# Designing a minibinder for a DinB-like protein

The target is the DinB-like domain-containing protein of Actinomarinicola tropica.

Target sequence: MPEIDLSSMQPGDAAAALRSFPRRYRDAARTAATDLDGEPDEAALEEMARRPGPDGWSATDVVTAAADRLADAHDVLTRALVTDTAVPSHLTATPSQVPSGGSGTMEDALGRLDASSTRLAEVVDDADPERWTATLPVDDGGTTTPLQLLQTSVAPVVVWIREVDKVLRAVRGRPRS

Starting binder sequence: MNFADLLEEVLERFDETPGGDRAFLRDIVTDVVKEKAPDMDDEDIEDLIDYLVIFVEIRLDRR

Every structure described here, and every gain, loss or tie in binding, is a computational estimate rather than a measurement.

## 1. A4V and I58L

What do the binder swaps A4V and I58L do to affinity for the target?

Prediction: They leave it about the same. In the binder's first helix, Val4 rests against target Ser8, which alanine only grazes. In its third helix, Leu58 keeps isoleucine's contact with target Ala17 and adds Ala16. The extra packing brings no clear advantage, so the starting design stays.

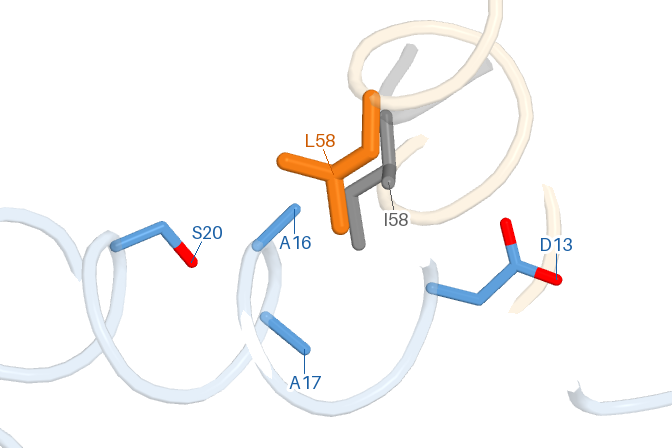
I58L is shown near target Asp13, Ala16 and Ala17, with the old side chain gray, the new one orange and target residues blue. In every panel, a dashed line is a polar contact in that particular model; only those that persist from model to model count as bonds in the text.

## 2. I54H and E57Q

Claim: the candidate with I54H and E57Q binds better than the best design so far. Agree or disagree?

Prediction: Disagree; it binds worse. Before the swaps, binder Ile54 lies against target Arg24 and Val158, and binder Glu57 forms a salt bridge with that arginine. The candidate cannot be placed reliably, so its contacts are unknown. A polar histidine ring may suit the site less well than a branched hydrocarbon.

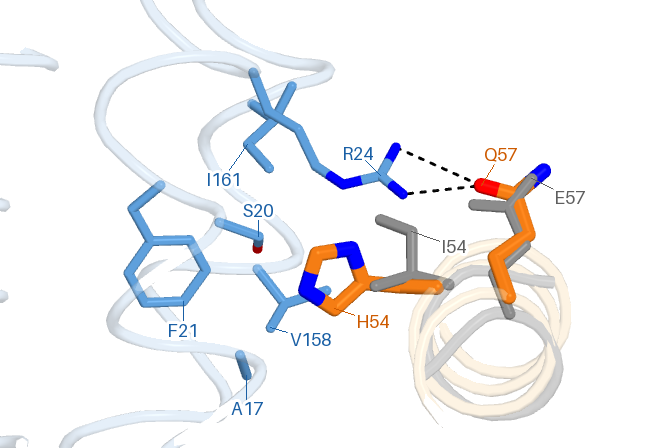
I54H and E57Q are shown with target residues including Arg24, Val158 and Ile161.

## 3. D50A and E57S

How do D50A and E57S affect the binder's affinity?

Prediction: Affinity increases, and both swaps are carried forward. Binder Asp50 and Glu57 give up salt bridges to target Arg162 and Arg24, respectively, which their small replacements hardly reach. Elsewhere on the third helix, Glu43 now pairs with target Arg162, Ile58 meets target Ala16, and Arg59 hydrogen-bonds to the backbone of target Ser8. Trimming the acids may let the helix settle better.

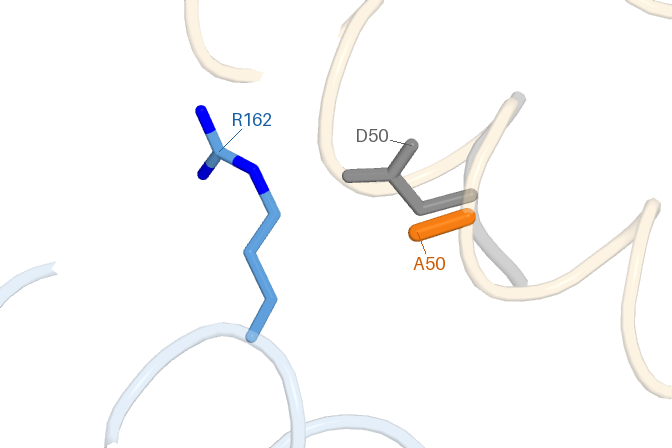
D50A is shown beside target Arg162.

## 4. M40I and Y51L

Can M40I and Y51L be regarded as beneficial for engaging the target?

Prediction: No, they are detrimental. Binder Tyr51 spans target Met1, Ile4, Ala155, Val158 and Val159, whereas leucine reaches only Val159. The loop swap M40I drops a contact with target Pro2, and binder Glu43 loses its salt bridges. A broad aromatic ring probably covers this nonpolar patch better, although either swap could contribute.

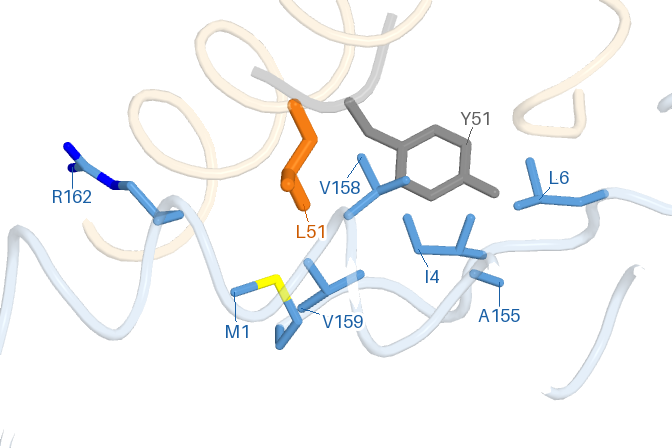
Y51L is shown among target Met1, Ile4, Ala155, Val158 and Val159.

## 5. R26Y and R59N

Good or bad for binding: R26Y with R59N?

Prediction: Bad. Binder Arg26, in the second helix, has no lasting target contact, while Arg59 engages target Asp13 and the Ser8 backbone. No dependable binding arrangement emerges for the candidate. The likelier cause is Asn59, which lacks arginine's reach and charge.

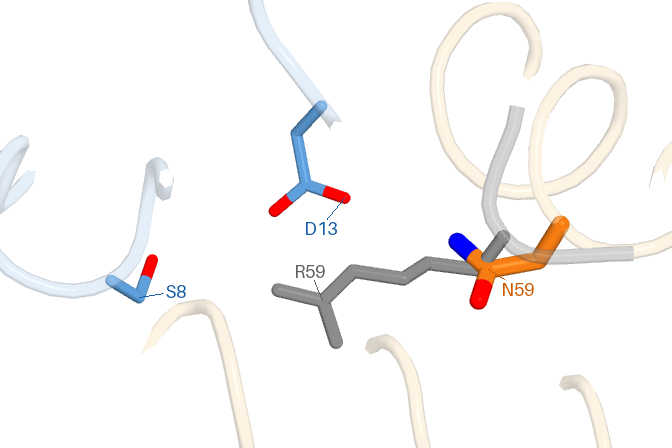
R59N is shown near target Ser8 and Asp13.

## 6. F55A and R62N

Do F55A and R62N tighten or loosen the modelled complex?

Prediction: They loosen it. Binder Phe55 nestles against target Met9 and Val158, and binder Arg62 touches target Gly12 and pairs with Asp13. The swaps remove both ring and charge, and the candidate's placement becomes uncertain. Either loss could be responsible.

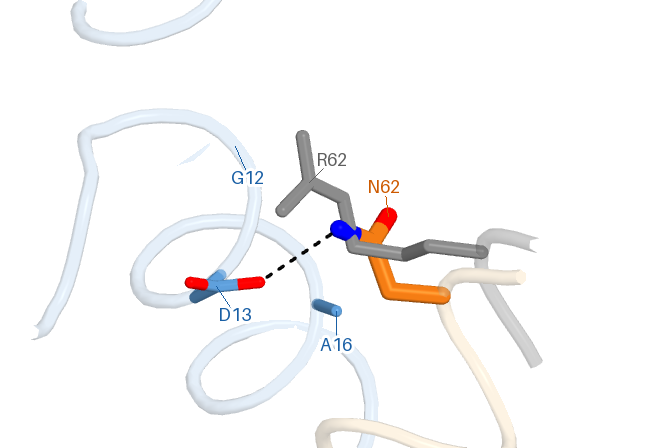
R62N is shown near target Gly12, Asp13 and Ala16.

## 7. R26L and I54S

What happens to affinity with R26L and I54S?

Prediction: It falls. Binder position 26 still has no stable target contact. Ser54 hydrogen-bonds to target Arg24 but gives up isoleucine's packing against Arg24 and Val158, and binder Phe55 also loses touch with that valine. The hydrogen bond seems a poor trade for nonpolar contact.

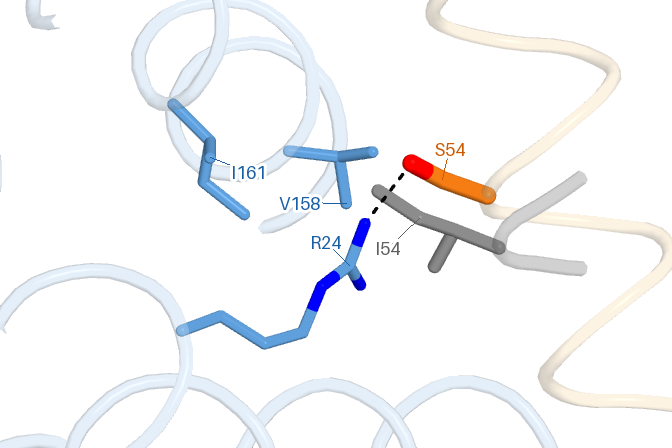
I54S is shown with target Arg24, Val158 and Ile161.

## 8. F55N and R62L

Claim: F55N with R62L improves on the best design so far. Agree or disagree?

Prediction: Disagree; this candidate binds far worse. A small polar amide replaces the ring facing target Met9 and Val158, and leucine cannot reproduce the salt bridge to target Asp13. Both changes look chemically mismatched, though there is no trustworthy model of the new contacts.

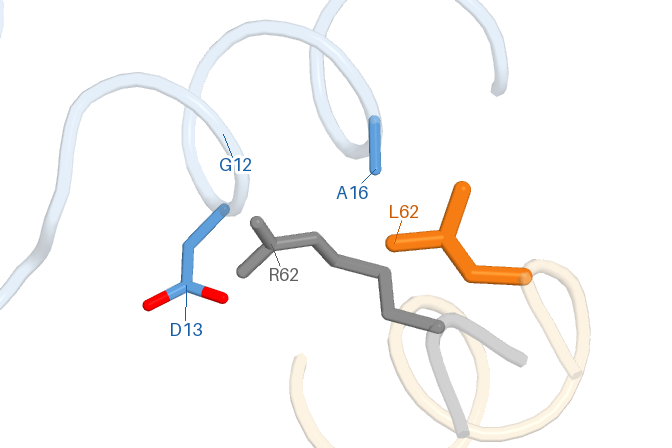
R62L is shown beside target Gly12, Asp13 and Ala16.

## 9. R26E and D44I

What is the effect of R26E and D44I on affinity?

Prediction: Affinity decreases. Binder Ile44 touches target Pro2 just as aspartate does, and position 26 stays outside the interface. Elsewhere, binder Glu43 loses its bridge to target Arg162, and binder Tyr51 loses target Val159. The swapped residues' own contacts do not explain the decline, so it may be indirect.

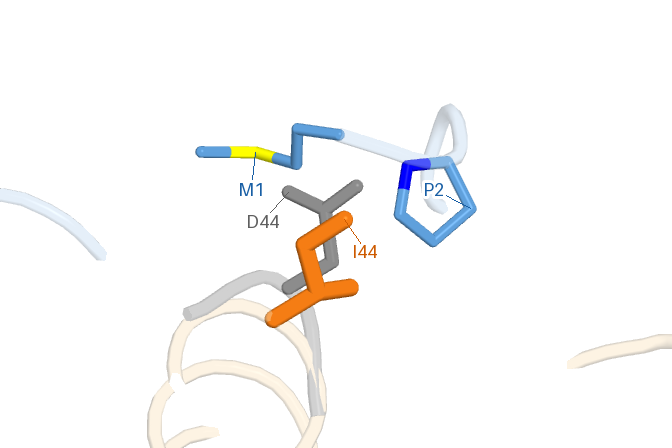
D44I is shown next to target Met1 and Pro2.

## 10. L48V and R59L

Do L48V and R59L help the binder engage its target?

Prediction: No, they hinder it. L48V shortens a side chain resting on target Ile4, while R59L removes the group that bonds to target Ser8 and Asp13. The candidate has no convincing docked position. As with candidate 5, losing the positive charge is a plausible cause.

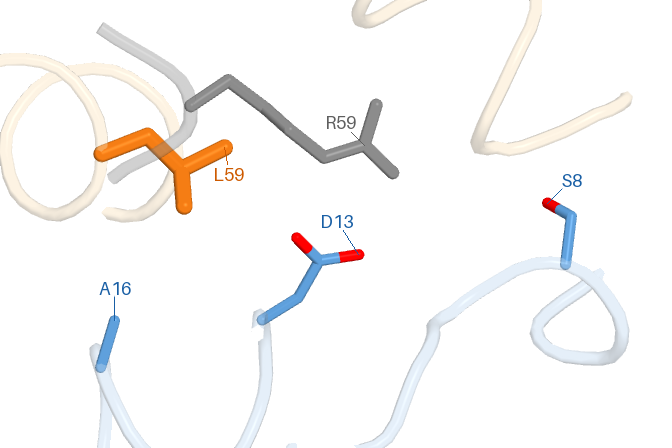
R59L is shown with target Ser8, Asp13 and Ala16.

## 11. F3L and I54V

Are F3L and I54V good or bad for binding?

Prediction: Good, by a large margin, and both are kept. Binder Leu3 retains phenylalanine's contact with target Ile4, and binder Val54 retains isoleucine's with target Arg24 and Val158. Meanwhile, binder Phe55 gains target Asp13 and Ala17, and binder Asp47 gains target Val159. Smaller side chains that remain nonpolar may allow a closer fit, but neither swap can be credited alone.

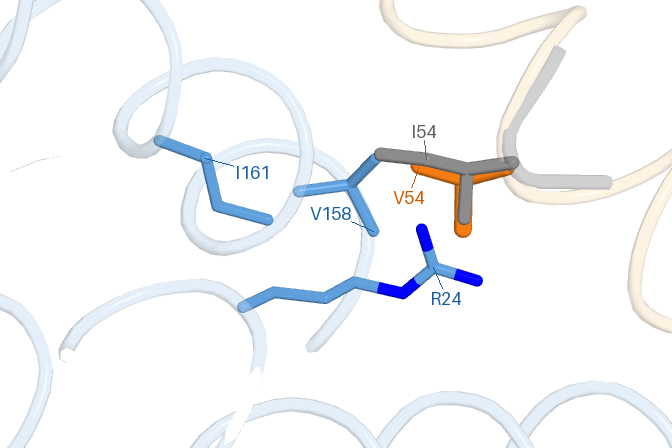
I54V is shown near target Arg24, Val158 and Ile161.

## 12. F55V and R59K

Is the modelled complex tighter or looser with F55V and R59K?

Prediction: Looser. Binder Lys59 preserves arginine's interactions with target Ser8 and Asp13. Binder Val55, however, holds none of the ring's contacts with target Met9, Asp13, Ala17 and Val158. This suggests that the missing phenylalanine is the main cost.

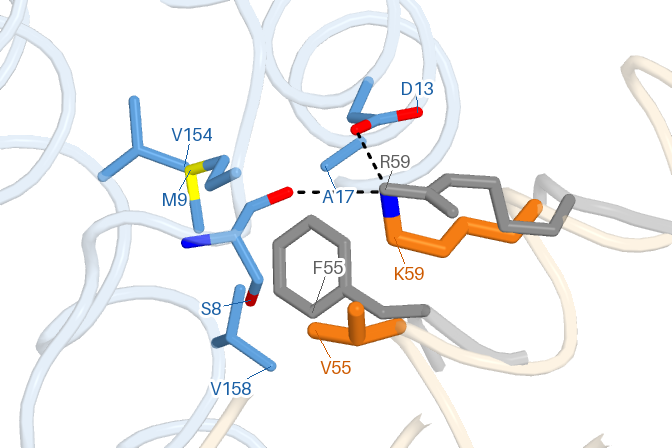
R59K and F55V are shown with target Ser8, Met9, Asp13, Ala17 and Val158.

## 13. D47N and S57G

What do D47N and S57G do to affinity?

Prediction: They reduce it. Binder Asp47 forms a salt bridge with target Arg162 and a hydrogen bond to the target's Met1 backbone. Neutral asparagine hydrogen-bonds to that arginine instead and loses the methionine. Binder Gly57 gives up only a faint contact with target Arg24, but glycine may also destabilize the helix.

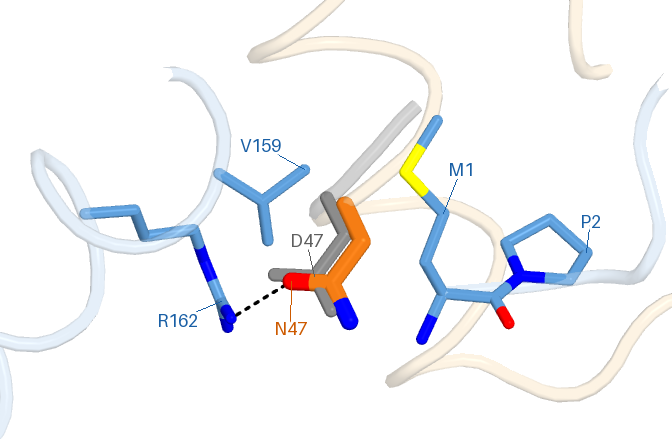
D47N is shown among target Met1, Pro2, Val159 and Arg162.

## 14. D44L and R59H

Claim: D44L and R59H make a better binder than the best design so far. Agree or disagree?

Prediction: Disagree; binding weakens. Binder position 44 moves from target Pro2 to Ile4, and binder Glu43 loses its bridges to target Arg162 and Lys166. Binder His59, shorter than arginine and mostly neutral, no longer holds target Ser8 or Asp13. Lost charge pairing at both ends of the helix could explain the result.

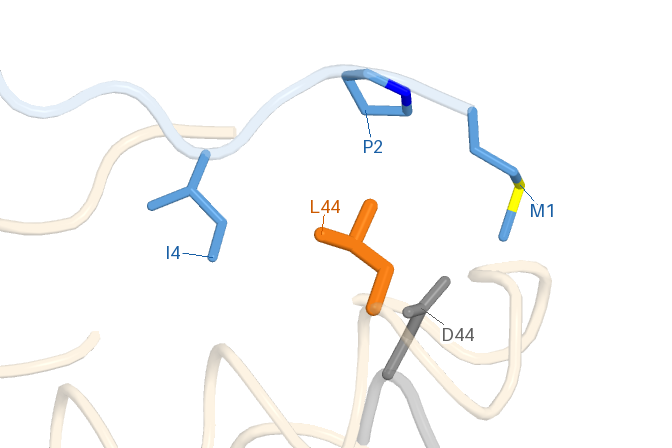
D44L is shown beside target Met1, Pro2 and Ile4.

## 15. F55A and R59I

How does affinity respond to F55A and R59I?

Prediction: It drops sharply. The binder adopts a different pose, in which Ala55 only skims target Val158 and Val159. Binder position 59 leaves target Ser8 and Asp13 for Val159 and Arg162. The ring and the arginine together appear to help fix the helix's position.

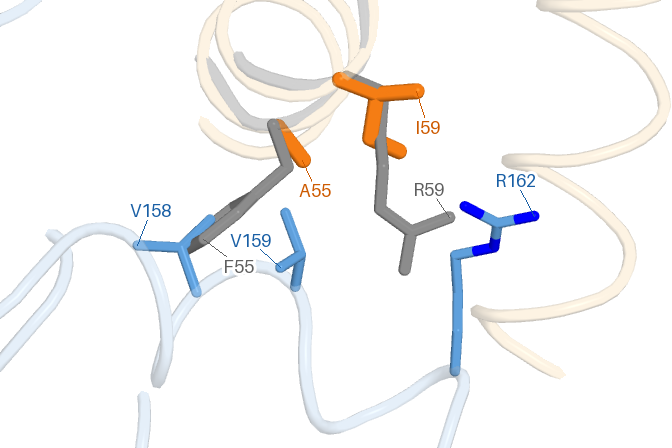
F55A and R59I are shown near target Val158, Val159 and Arg162, with the old binder laid onto the new pose.

## 16. A4G and M40L

Can A4G and M40L be counted as beneficial?

Prediction: Yes, and both are carried forward. Binder Gly4, like alanine, only brushes target Ser8. In the binder's loop, Leu40 rests on target Pro2, where Met40 has no persistent contact in the preceding best design. Binder Tyr51 also gains target Met9. Better nonpolar packing along the target's N-terminal segment may account for the gain.

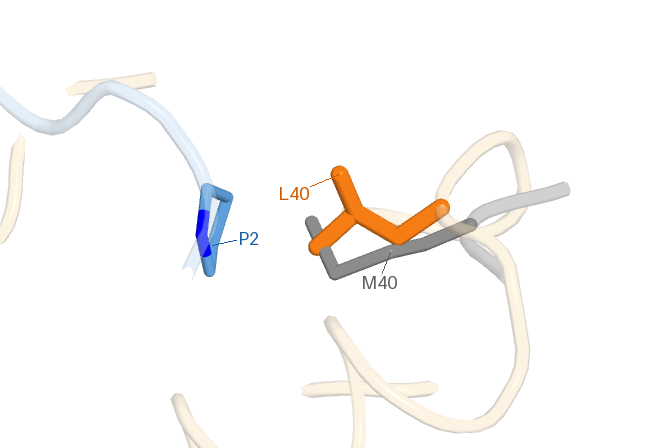
M40L is shown next to target Pro2.

## 17. M1V and I58V

Good or bad for binding: M1V with I58V?

Prediction: Bad. The binder's first residue scarcely meets target Ile4 and Asp5 either way. Binder Val58 keeps target Ala16 and Ala17 and adds Asp13, while binder Tyr51 loses target Met9. These mixed changes offer no clear explanation.

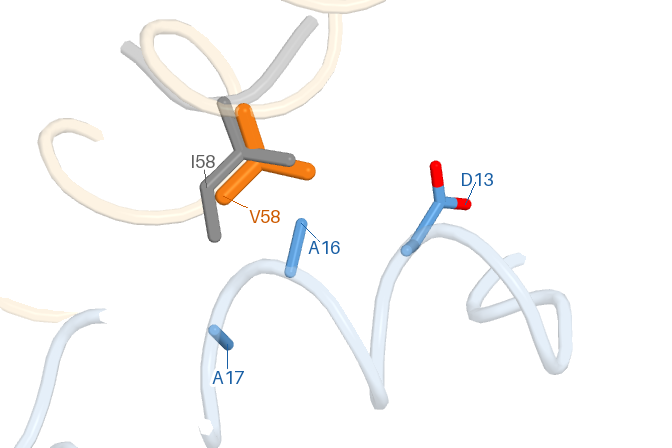
I58V is shown with target Asp13, Ala16 and Ala17.

## 18. F55Y and I58V

Do F55Y and I58V tighten or loosen the computed complex?

Prediction: They loosen it greatly. Binder Tyr55 hydrogen-bonds to target Asp13 and the backbone of Ser8 and Met9, but loses phenylalanine's contacts with Ala17 and Val158. Binder Val58 again adds target Asp13, and binder Tyr51 loses target Leu6. The new bonds may not repay the lost packing and the cost of stripping water from a hydroxyl.

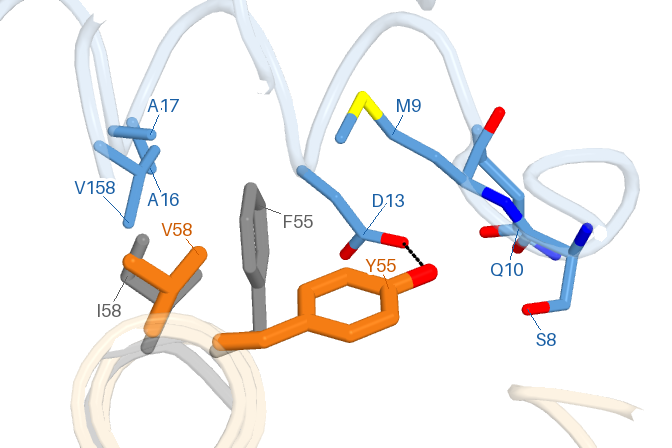
F55Y and I58V are shown among target Ser8, Met9, Asp13, Ala16, Ala17 and Val158.

## 19. M1V and F55Y

What becomes of affinity with M1V and F55Y?

Prediction: It declines. Binder Val1 remains marginal, and Tyr55 makes the same exchange of packing for hydrogen bonds as in candidate 18. Binder Tyr51 again loses target Leu6. The repeated pattern suggests that the site prefers phenylalanine, although F55Y is never tested alone.

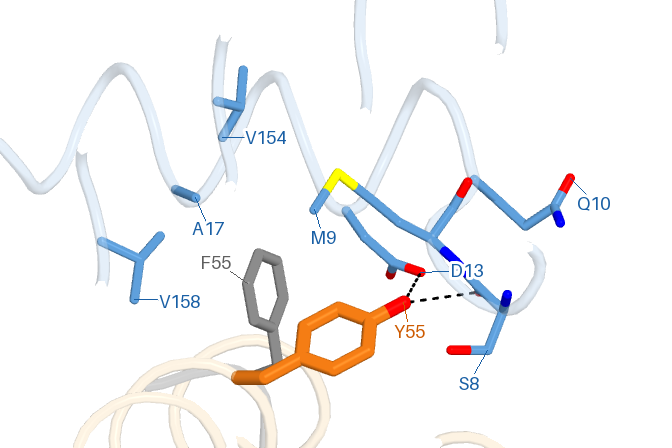
F55Y is shown near target Ser8, Met9, Asp13, Ala17 and Val158.

## The final design

The overall best is candidate 16, which carries F3L, A4G, M40L, D50A, I54V and E57S. It is predicted to bind far better than the starting design, with a confidently modelled interface.

Final sequence: MNLGDLLEEVLERFDETPGGDRAFLRDIVTDVVKEKAPDLDDEDIEDLIAYLVVFVSIRLDRR

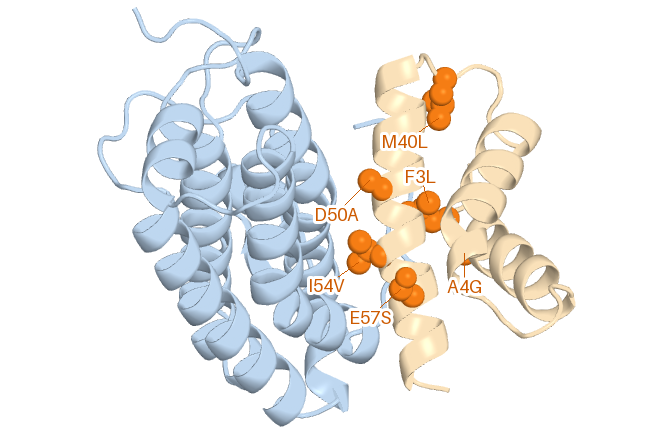
The whole final complex is shown with the target pale blue, the binder pale orange and side chains that differ from the start as orange spheres.

## What this target wants from a binder

The predictions favor a third helix with a nonpolar center and oppositely charged ends. In the center, binder Tyr51 and Phe55 span the target's N-terminal segment and its helix around Val158. Binder Val54 supplies a compact hydrocarbon against target Arg24 and Val158, and binder Ile58 covers target Ala16 and Ala17.

At one end, the binder's acidic Glu43 and Asp47 pair with target Arg162, and Glu43 also reaches target Lys166. At the other, its long, basic Arg59 and Arg62 pair with target Asp13. Around this core, the favored design has leucines at binder positions 3 and 40, facing target Ile4 and Pro2, and small residues at binder positions 50 and 57.

The predictions disfavor candidates that remove either central ring, add a hydroxyl at binder position 55, make 54 polar, shorten 58 to valine, or remove the charge at 44, 47, 59 or 62. Because the swaps come in pairs, each of these preferences is an inference. Overall, the modelled gains come with better packing across the interface, and an added hydrogen bond does not appear to compensate when that packing is lost.